Substitutions in a minibinder against PhoP

The binder covers a patch of two helices and their neighboring loops on the alkaline phosphatase synthesis transcriptional regulatory protein PhoP, from Archaea. This surface mixes nonpolar side chains with charged ones, and the sequence shown may be just one domain of the protein.

Target: MQVKILVVDDEKGIVSALKMSLESDNYKVIEAYTGDGAIRKACSEAPDLILLDIMLPDVTGYEICNKIKKHPLTRSIPIIMLTGMGETGRIAGLELGADDYITKPFDLNELKAKIRTVLHTTFSHR

Starting binder, 94 residues: DIDLLFRIMDVLMKRAREITEELGIRRFEMEIEFLGKRIRGTVDANNEGAFAKGLNLMATAVSEALEELPEPLSAEEVERRLEEALRRAKVRPQ

Here is the predicted structure of the unmutated complex.
Amino acid sequence: MQVKILVVDDEKGIVSALKMSLESDNYKVIEAYTGDGAIRKACSEAPDLILLDIMLPDVTGYEICNKIKKHPLTRSIPIIMLTGMGETGRIAGLELGADDYITKPFDLNELKAKIRTVLHTTFSHR
Amino acid sequence: DIDLLFRIMDVLMKRAREITEELGIRRFEMEIEFLGKRIRGTVDANNEGAFAKGLNLMATAVSEALEELPEPLSAEEVERRLEEALRRAKVRPQ
Repeated sequence: MQVKILVVDDEKGIVSALKMSLESDNYKVIEAYTGDGAIRKACSEAPDLILLDIMLPDVTGYEICNKIKKHPLTRSIPIIMLTGMGETGRIAGLELGADDYITKPFDLNELKAKIRTVLHTTFSHR
Repeated sequence: DIDLLFRIMDVLMKRAREITEELGIRRFEMEIEFLGKRIRGTVDANNEGAFAKGLNLMATAVSEALEELPEPLSAEEVERRLEEALRRAKVRPQ
């Protein structure tokens, strides 16, 4: 069964690059460009993992992460935060229940390794 | 908007758990009529992920039906109508 990843970022170039890279590794990629879109697709597409940018046009990624992690029907979806804020962003994301984070600009191989680790941990405990 | 979606999910989750307990079944199809639309979902209480997936798909369909209305309903009216629709739900064990 193909792993489905929801990529949430308002920068279309970043989403396109991530989609191409992740699809080359046989992930199915679902795209969202706003926080509202992210929540709707988390529900409608049932992704196995969310890549969530902090800087979104309608709300912060922190607010989205908090909402997803607080609800019983969405909190099991692992979230990796994409942050440009360094250690402060890491701490805030992890306190809101994010499963991992990566600082922009990021190495795609590092991101893929984090994805595999988070998916392995999540599926092992399910 | 987003808060309403989560409230819809709460109502669906509560009803699905009630059906599971009342009928002693853990996997079933549930069909409701809401705002003139038939909304169907498979509920699988044996697996947390499958349970969430089935209810989230139904919640999305409910939200989409609400967006077609010319004027929005209050969150309280949405919950009331959804609870009524769920009371009349057709349930088919799987």

Nothing here has been assayed; all structures and effects on binding are a model's predictions.

The binder's first helix lies against target Ile39, Lys67 and the loop from His71 to Leu73. Its second helix meets target Arg40, Cys43, Ser44 and again Leu73. Each design is made from, and compared with, the best one so far, called the template.

Is binding impaired by M13L?

Prediction: Not at all; it is expected to be enhanced. In the first helix, leucine rests against target Pro72 and Leu73 just as methionine does, and binder Leu5 gains contact with target Arg40. A less flexible side chain may cover this nonpolar loop at a lower cost in lost motion. M13L enters the template.

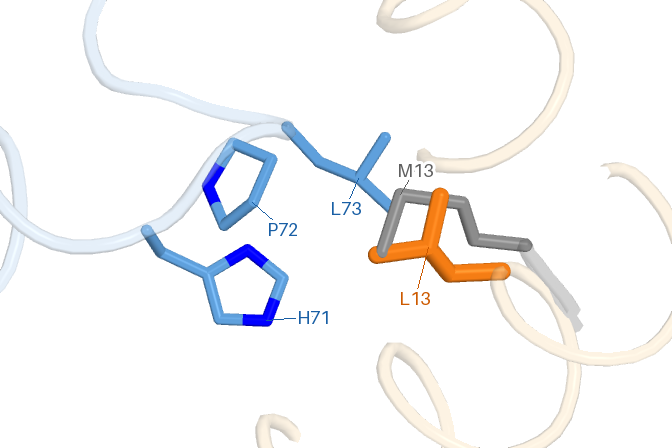
M13L beside target His71, Pro72 and Leu73, with the old side chain gray, the new one orange and target residues blue. Throughout, dashed lines are the polar contacts of just the one model drawn; some don't hold up in repeat predictions, and the text doesn't count them.

What is the binding consequence of G49S+S63M?

Prediction: Improvement. Both sites are in the second helix. Ser49 grazes target Arg126, where glycine has no steady contact, and Met63 only brushes target Arg40, as serine does. Such faint contacts do not explain the gain. Both substitutions are kept.

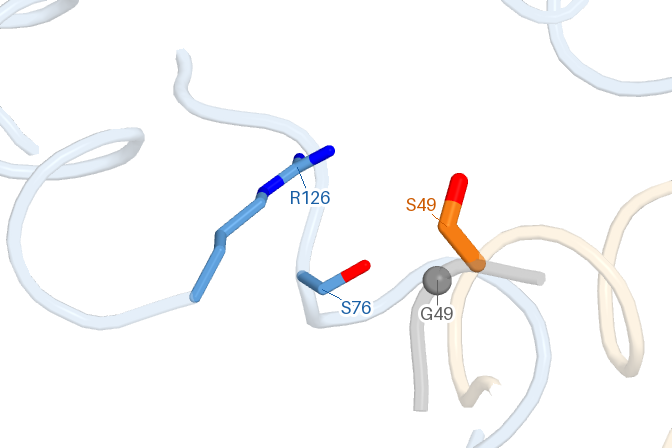
G49S with target Ser76 and Arg126.

Can you tell whether I2E+N56Q damages the interface?

Prediction: Yes, binding likely suffers greatly. In the template, binder Ile2 lies against target Asp36 and Ile39, while Asn56 touches target Cys43 and hydrogen-bonds to the backbone of Leu73. The variant has no reliable placement. Glutamate may be repelled by Asp36, and the longer glutamine may misplace the hydrogen bond. Neither is kept.

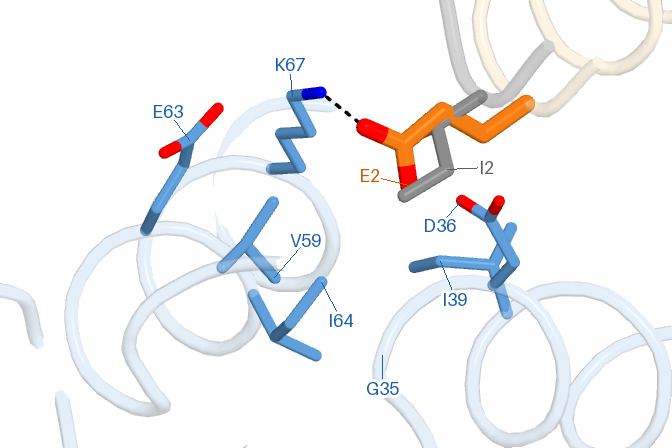
I2E with target Asp36, Ile39, Glu63 and Lys67.

Is the interaction likely to be reinforced by I2V+M9E?

Prediction: No, it is likely to be severely undermined. Binder Met9, in the first helix, nestles among target Cys43, His71 and Leu73, where burying a charge is probably costly. Valine may also shorten the reach of position 2 toward target Ile39. With no dependable bound structure, both explanations are guesses. The template stands.

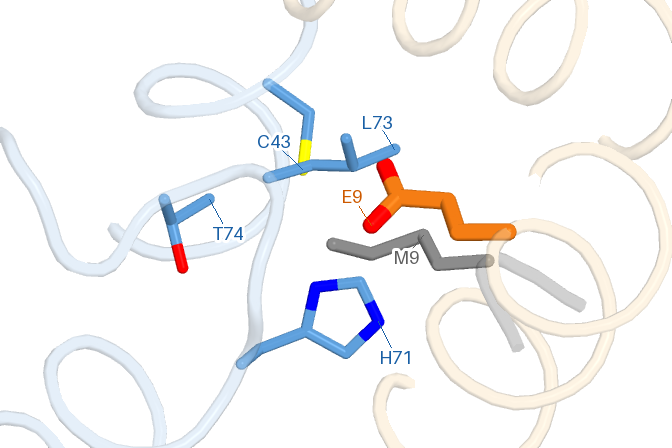
M9E with target Cys43, His71 and Leu73.

Is the effect of F51Y+M63W on affinity positive, negative or null?

Prediction: Negative. In the second helix, Tyr51 keeps phenylalanine's contact with target Leu73, and Trp63 lies more fully against target Arg40 than methionine does. The contacts do not account for the decline, which shows that more contact need not mean a better design. Both are dropped.

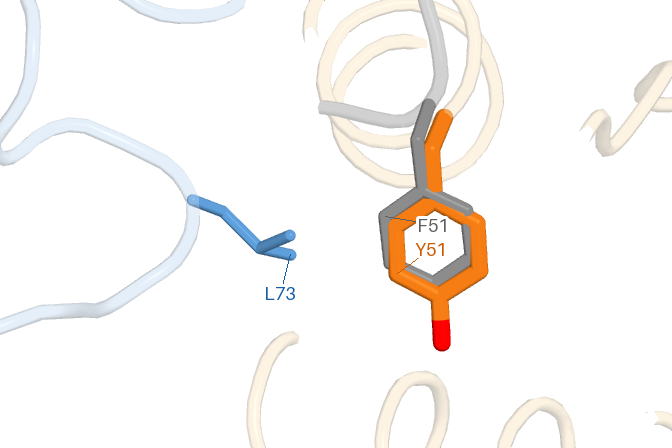
F51Y with target Leu73.

Is the A52L+E67Y variant predicted to bind more strongly?

Prediction: No, it appears to bind far more weakly, and its position on the target is uncertain. In the template's second helix, Ala52 sits against target Leu73 and Glu67 forms a salt bridge with target Arg40. Leucine may crowd the first site, while tyrosine removes the charge from the second. The template is unchanged.

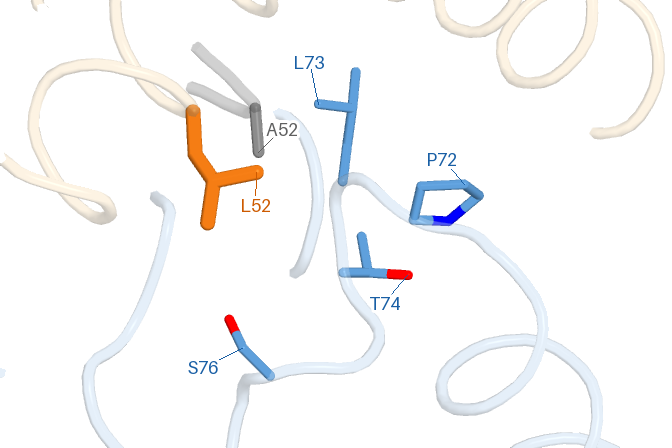
A52L with target Pro72, Leu73 and Thr74.

Is binding impaired by A52W+T60Q?

Prediction: Yes, it is expected to be badly impaired. Two small binder residues grow, Ala52 against target Leu73 and Thr60 against target Ser44, and no convincing complex emerges. Either could hold the second helix away from the target, but this design cannot separate them. Neither carries forward.

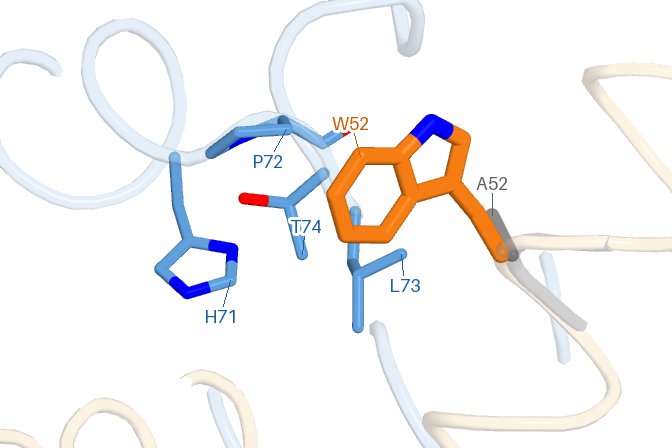
A52W overlaid on the template's pose, with target His71, Pro72 and Leu73.

What verdict describes the binding consequence of L5S+S49N?

Prediction: Decline. It is a steep one, leaving no trustworthy binding arrangement. Binder Leu5 only skims target Ile39, Arg40 and Cys43, and Ser49 only skims target Arg126, so the contacts explain little. Leucine may help stabilize the first helix in a way serine cannot. The template stays.

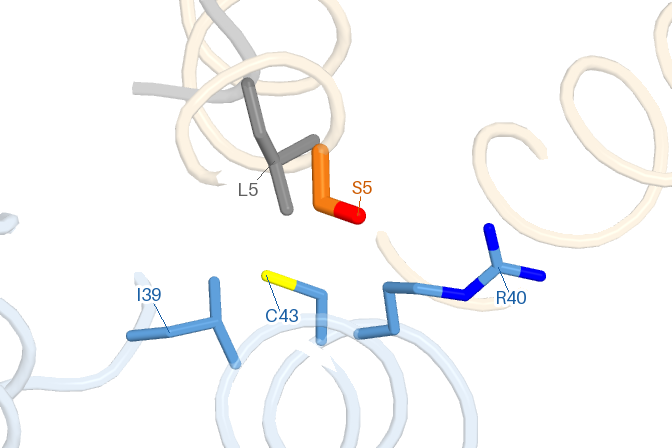
L5S with target Ile39, Arg40 and Cys43.

Would you say that L55Y damages the interface?

Prediction: Yes, binding likely suffers heavily. Binder Leu55, in the second helix, belongs to the nonpolar cluster around target Leu73. Tyrosine alone is enough to leave the complex unresolved, suggesting that its ring is too large or its hydroxyl too polar for this site. Leu55 is retained.

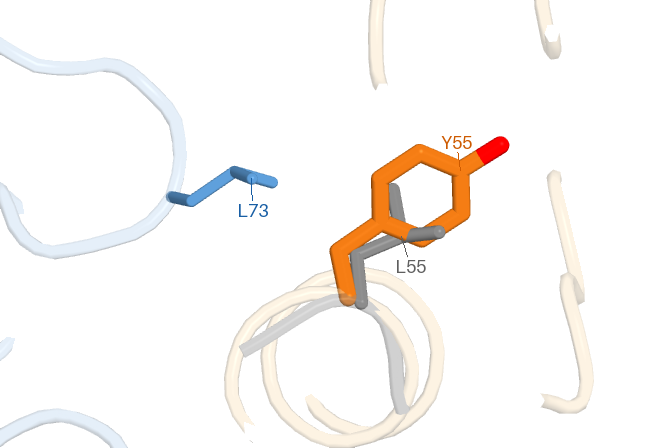
L55Y with target Leu73.

Is F6Y+D10E likely to reinforce the interaction?

Prediction: No, it likely undermines it. In the first helix, Tyr6 meets target Ile39, Lys67 and His71, as phenylalanine does. Glu10 keeps aspartate's hydrogen bond to His71 and also leans against that residue. The contacts reveal no clear cause, although a partly buried hydroxyl or a more flexible acid could carry a cost. Both are set aside.

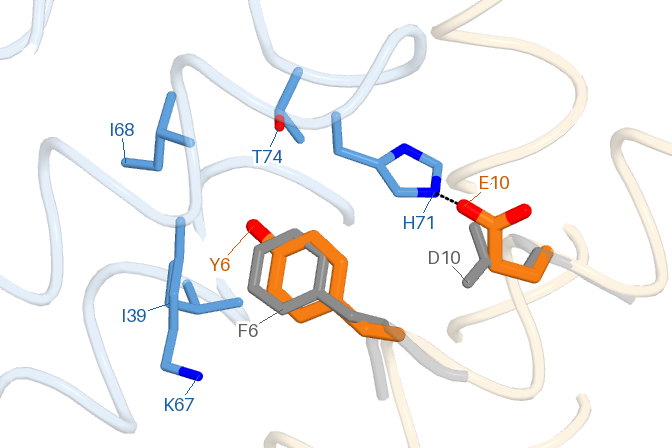
F6Y+D10E with target Ile39, Lys67 and His71.

Does D10L+N56Y have a positive, negative or null effect on affinity?

Prediction: Strongly negative. The substitutions replace the binder's hydrogen-bond partners for target His71 and the Leu73 backbone, and the variant cannot be placed with confidence. Leucine's side chain cannot form such a bond, and tyrosine is probably too long to stand in for asparagine. The template holds.

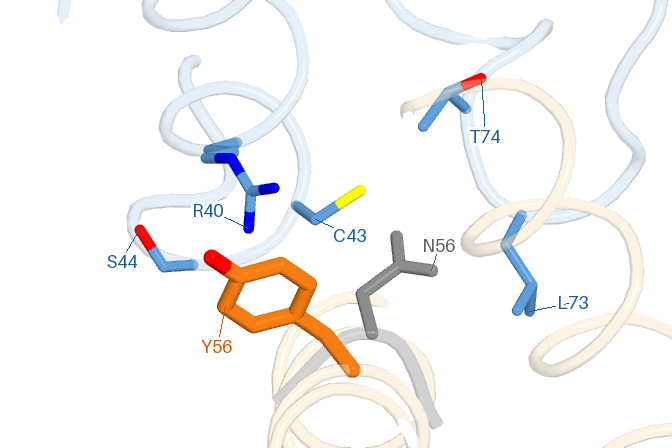
N56Y with target Cys43, Ser44 and Leu73.

Is L13F+N56W predicted to make binding stronger?

Prediction: No, it appears much weaker, with no settled binding mode. Tryptophan probably cannot fit where binder Asn56 meets target Cys43 and the Leu73 backbone. Phenylalanine also adds bulk where binder Leu13 covers target Pro72 and Leu73, though its share of the loss is unknown. Neither is adopted.

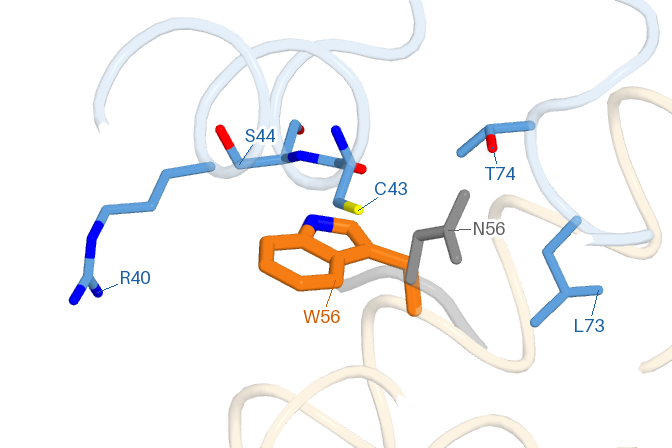
N56W with target Cys43, Ser44 and Leu73.

Is binding impaired by A52W alone?

Prediction: Yes, modelled binding is severely impaired. With tryptophan replacing the methyl group that meets target Leu73, the binder has no reliable placement. Tight space is the likely reason, consistent with the design containing A52L. This substitution could account for the A52W+T60Q result, leaving the effect of T60Q open. Ala52 stays.

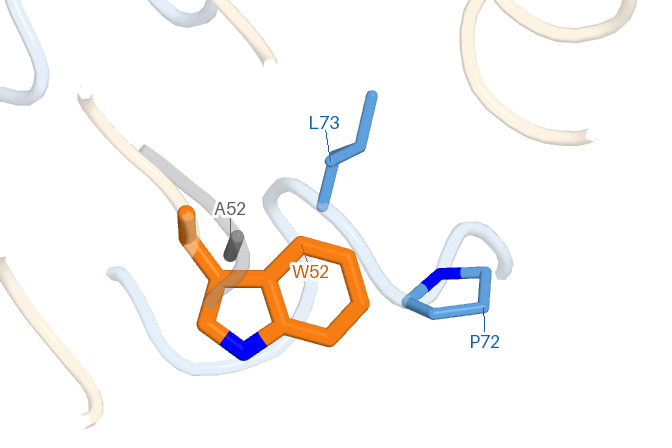
A52W with target Pro72 and Leu73.

What does I2R+A52Y mean for binding?

Prediction: Decline. The loss is large and the bound structure uncertain. Tyrosine puts another big side chain where binder Ala52 meets target Leu73. Arginine might pair with target Asp36, but it gives up the branched, nonpolar shape that binder Ile2 presents to target Ile39. Both are discarded.

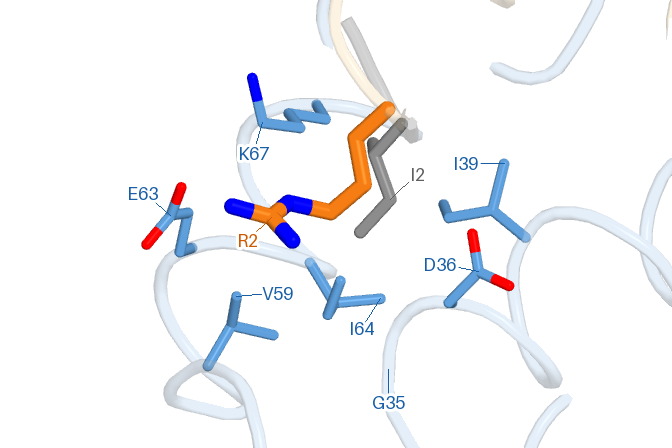
I2R overlaid on the template's pose, with target Asp36, Ile39, Glu63 and Lys67.

Can you tell whether M9L+E67D damages the interface?

Prediction: No damage is expected; it likely benefits binding. Binder Leu9 keeps methionine's contacts with target Cys43, His71 and Leu73, and Asp67 preserves the salt bridge to target Arg40. Elsewhere, binder Ile2 gains target Gly35 and Val59, and binder Phe6 gains target Ile68. Shorter side chains of the same character may let the first helix settle closer, though neither can be credited alone. Both join the template.

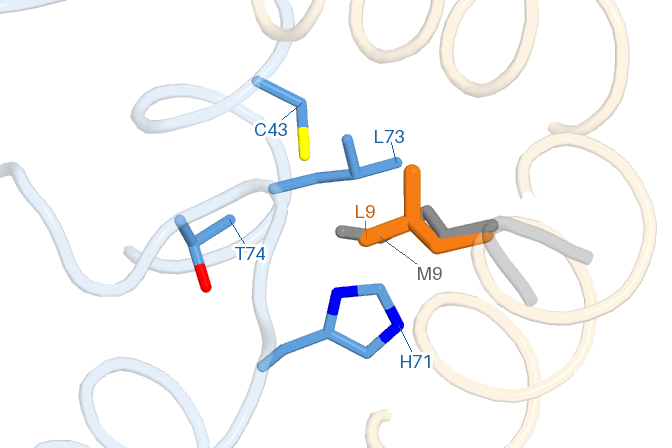
M9L with target Cys43, His71 and Leu73.

Is the interaction likely to be reinforced by L9Q+F51I?

Prediction: No, it is likely to be greatly undermined, and no credible complex results. Binder Leu9 and Phe51 both help enclose target Leu73. Glutamine brings polarity into that cluster, recalling the design with M9E, while isoleucine may cover Leu73 less well than a ring does. The template is unchanged.

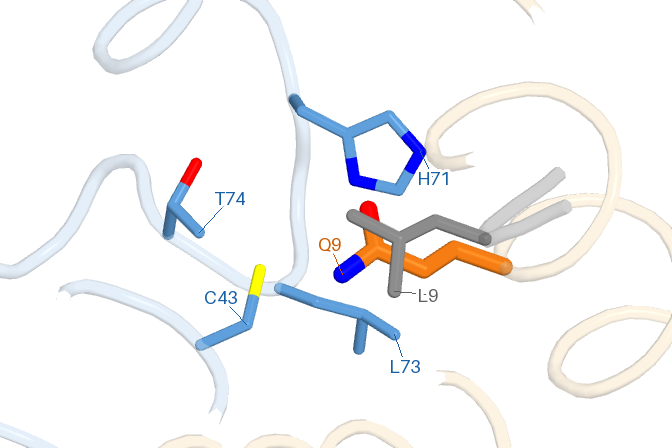
L9Q with target Cys43, His71 and Leu73.

Is the effect of D1S+T60V on affinity positive, negative or null?

Prediction: Positive. Where binder Thr60 meets target Ser44, Val60 reaches Arg40 and Cys43 as well, although binder Leu5 loses contact with Cys43. At the binder's tip, Ser1 grazes target Asp36 as aspartate does, but without the like charge. Better nonpolar packing, less repulsion or both may be responsible. Both substitutions are kept.

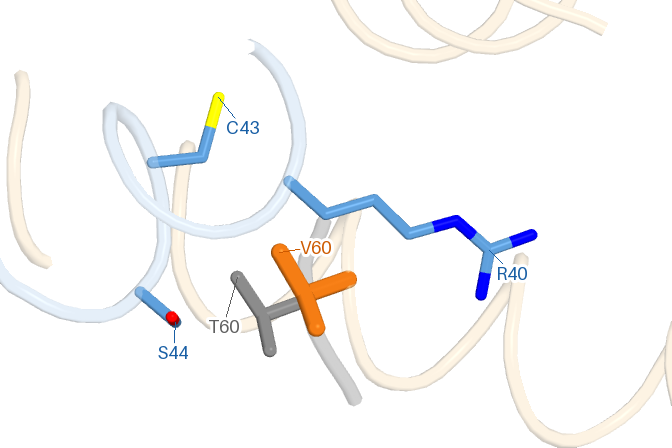
T60V with target Arg40, Cys43 and Ser44.

Is the L9F variant predicted to bind more strongly?

Prediction: No, it appears to bind far more weakly. Binder Leu9 fits against target His71 and Leu73, whereas phenylalanine leaves the binder's position in doubt. Since methionine and leucine are both accommodated, the site probably demands a suitable shape as well as nonpolar character. Leu9 is retained.

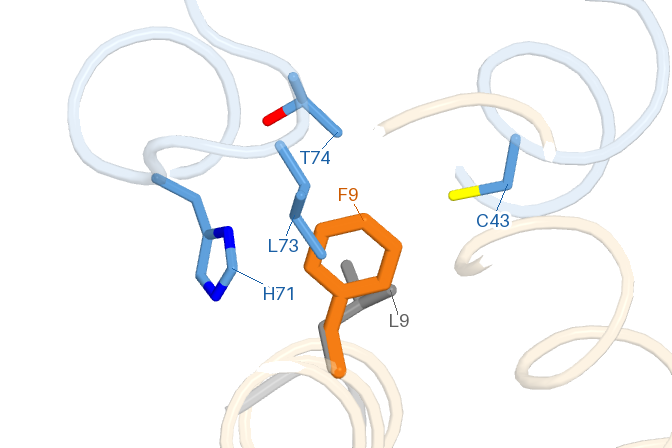
L9F overlaid on the template's pose, with target Cys43, His71 and Leu73.

Is binding impaired by M63Q+D67T?

Prediction: Yes, it is expected to be impaired. Binder Met63 rests against target Arg40 in the current template, but Gln63 only brushes it. Thr67 loses aspartate's salt bridge and has no steady target contact, and binder Leu5 also comes away from Arg40. A looser hold on this arginine plausibly explains the decline. Neither is kept.

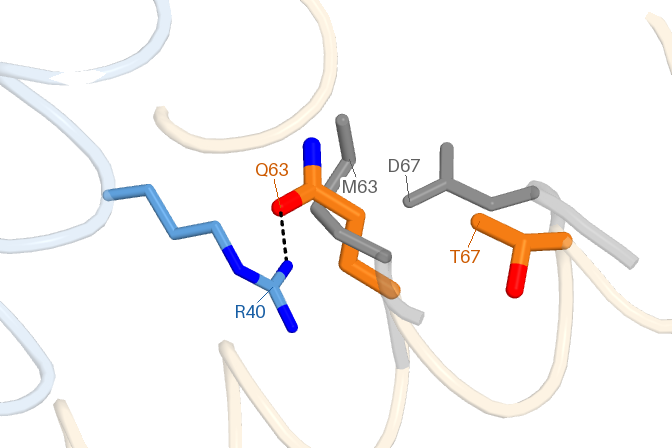
M63Q+D67T with target Arg40.

The best design overall carries D1S+M9L+M13L+G49S+T60V+S63M+E67D. It is predicted to bind far better than the starting binder, and its interface is modelled with confidence.

Best design: SIDLLFRILDVLLKRAREITEELGIRRFEMEIEFLGKRIRGTVDANNESAFAKGLNLMAVAVMEALDELPEPLSAEEVERRLEEALRRAKVRPQ

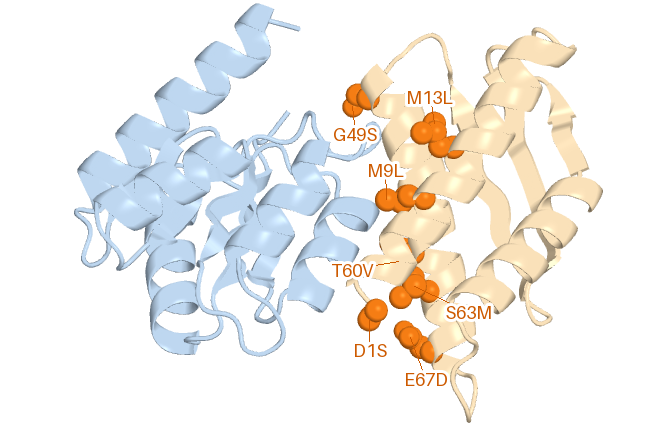
The whole final complex, with the target pale blue, the binder pale orange and side chains that differ from the start as orange spheres.

The predictions favor a close-fitting nonpolar cradle for target Leu73, built from binder Leu9, Leu13, Phe51, Leu55 and the small Ala52. Beside it, they favor short polar side chains for hydrogen bonds: Asn56 to the backbone of target Leu73, and Asp10 to target His71. Nonpolar Ile2, Leu5 and Phe6 on the binder cover the surface around target Ile39 and Lys67, while Asp3, never varied, pairs with Lys67. Around target Arg40, the favored combination is Val60 and Met63 for packing, with an acid at position 67 for the salt bridge.

The clearest things to avoid, each shown by a single substitution, are aromatic rings crowding target Leu73: phenylalanine at binder position 9, tryptophan at 52 and tyrosine at 55. With less certainty, because the changes come in pairs, the predictions also disfavor polar residues at 5 and 9, charge at 2, anything larger than asparagine at 56 and loss of the acid at 67. On this surface, they generally favor modest refinements of fit over added bulk.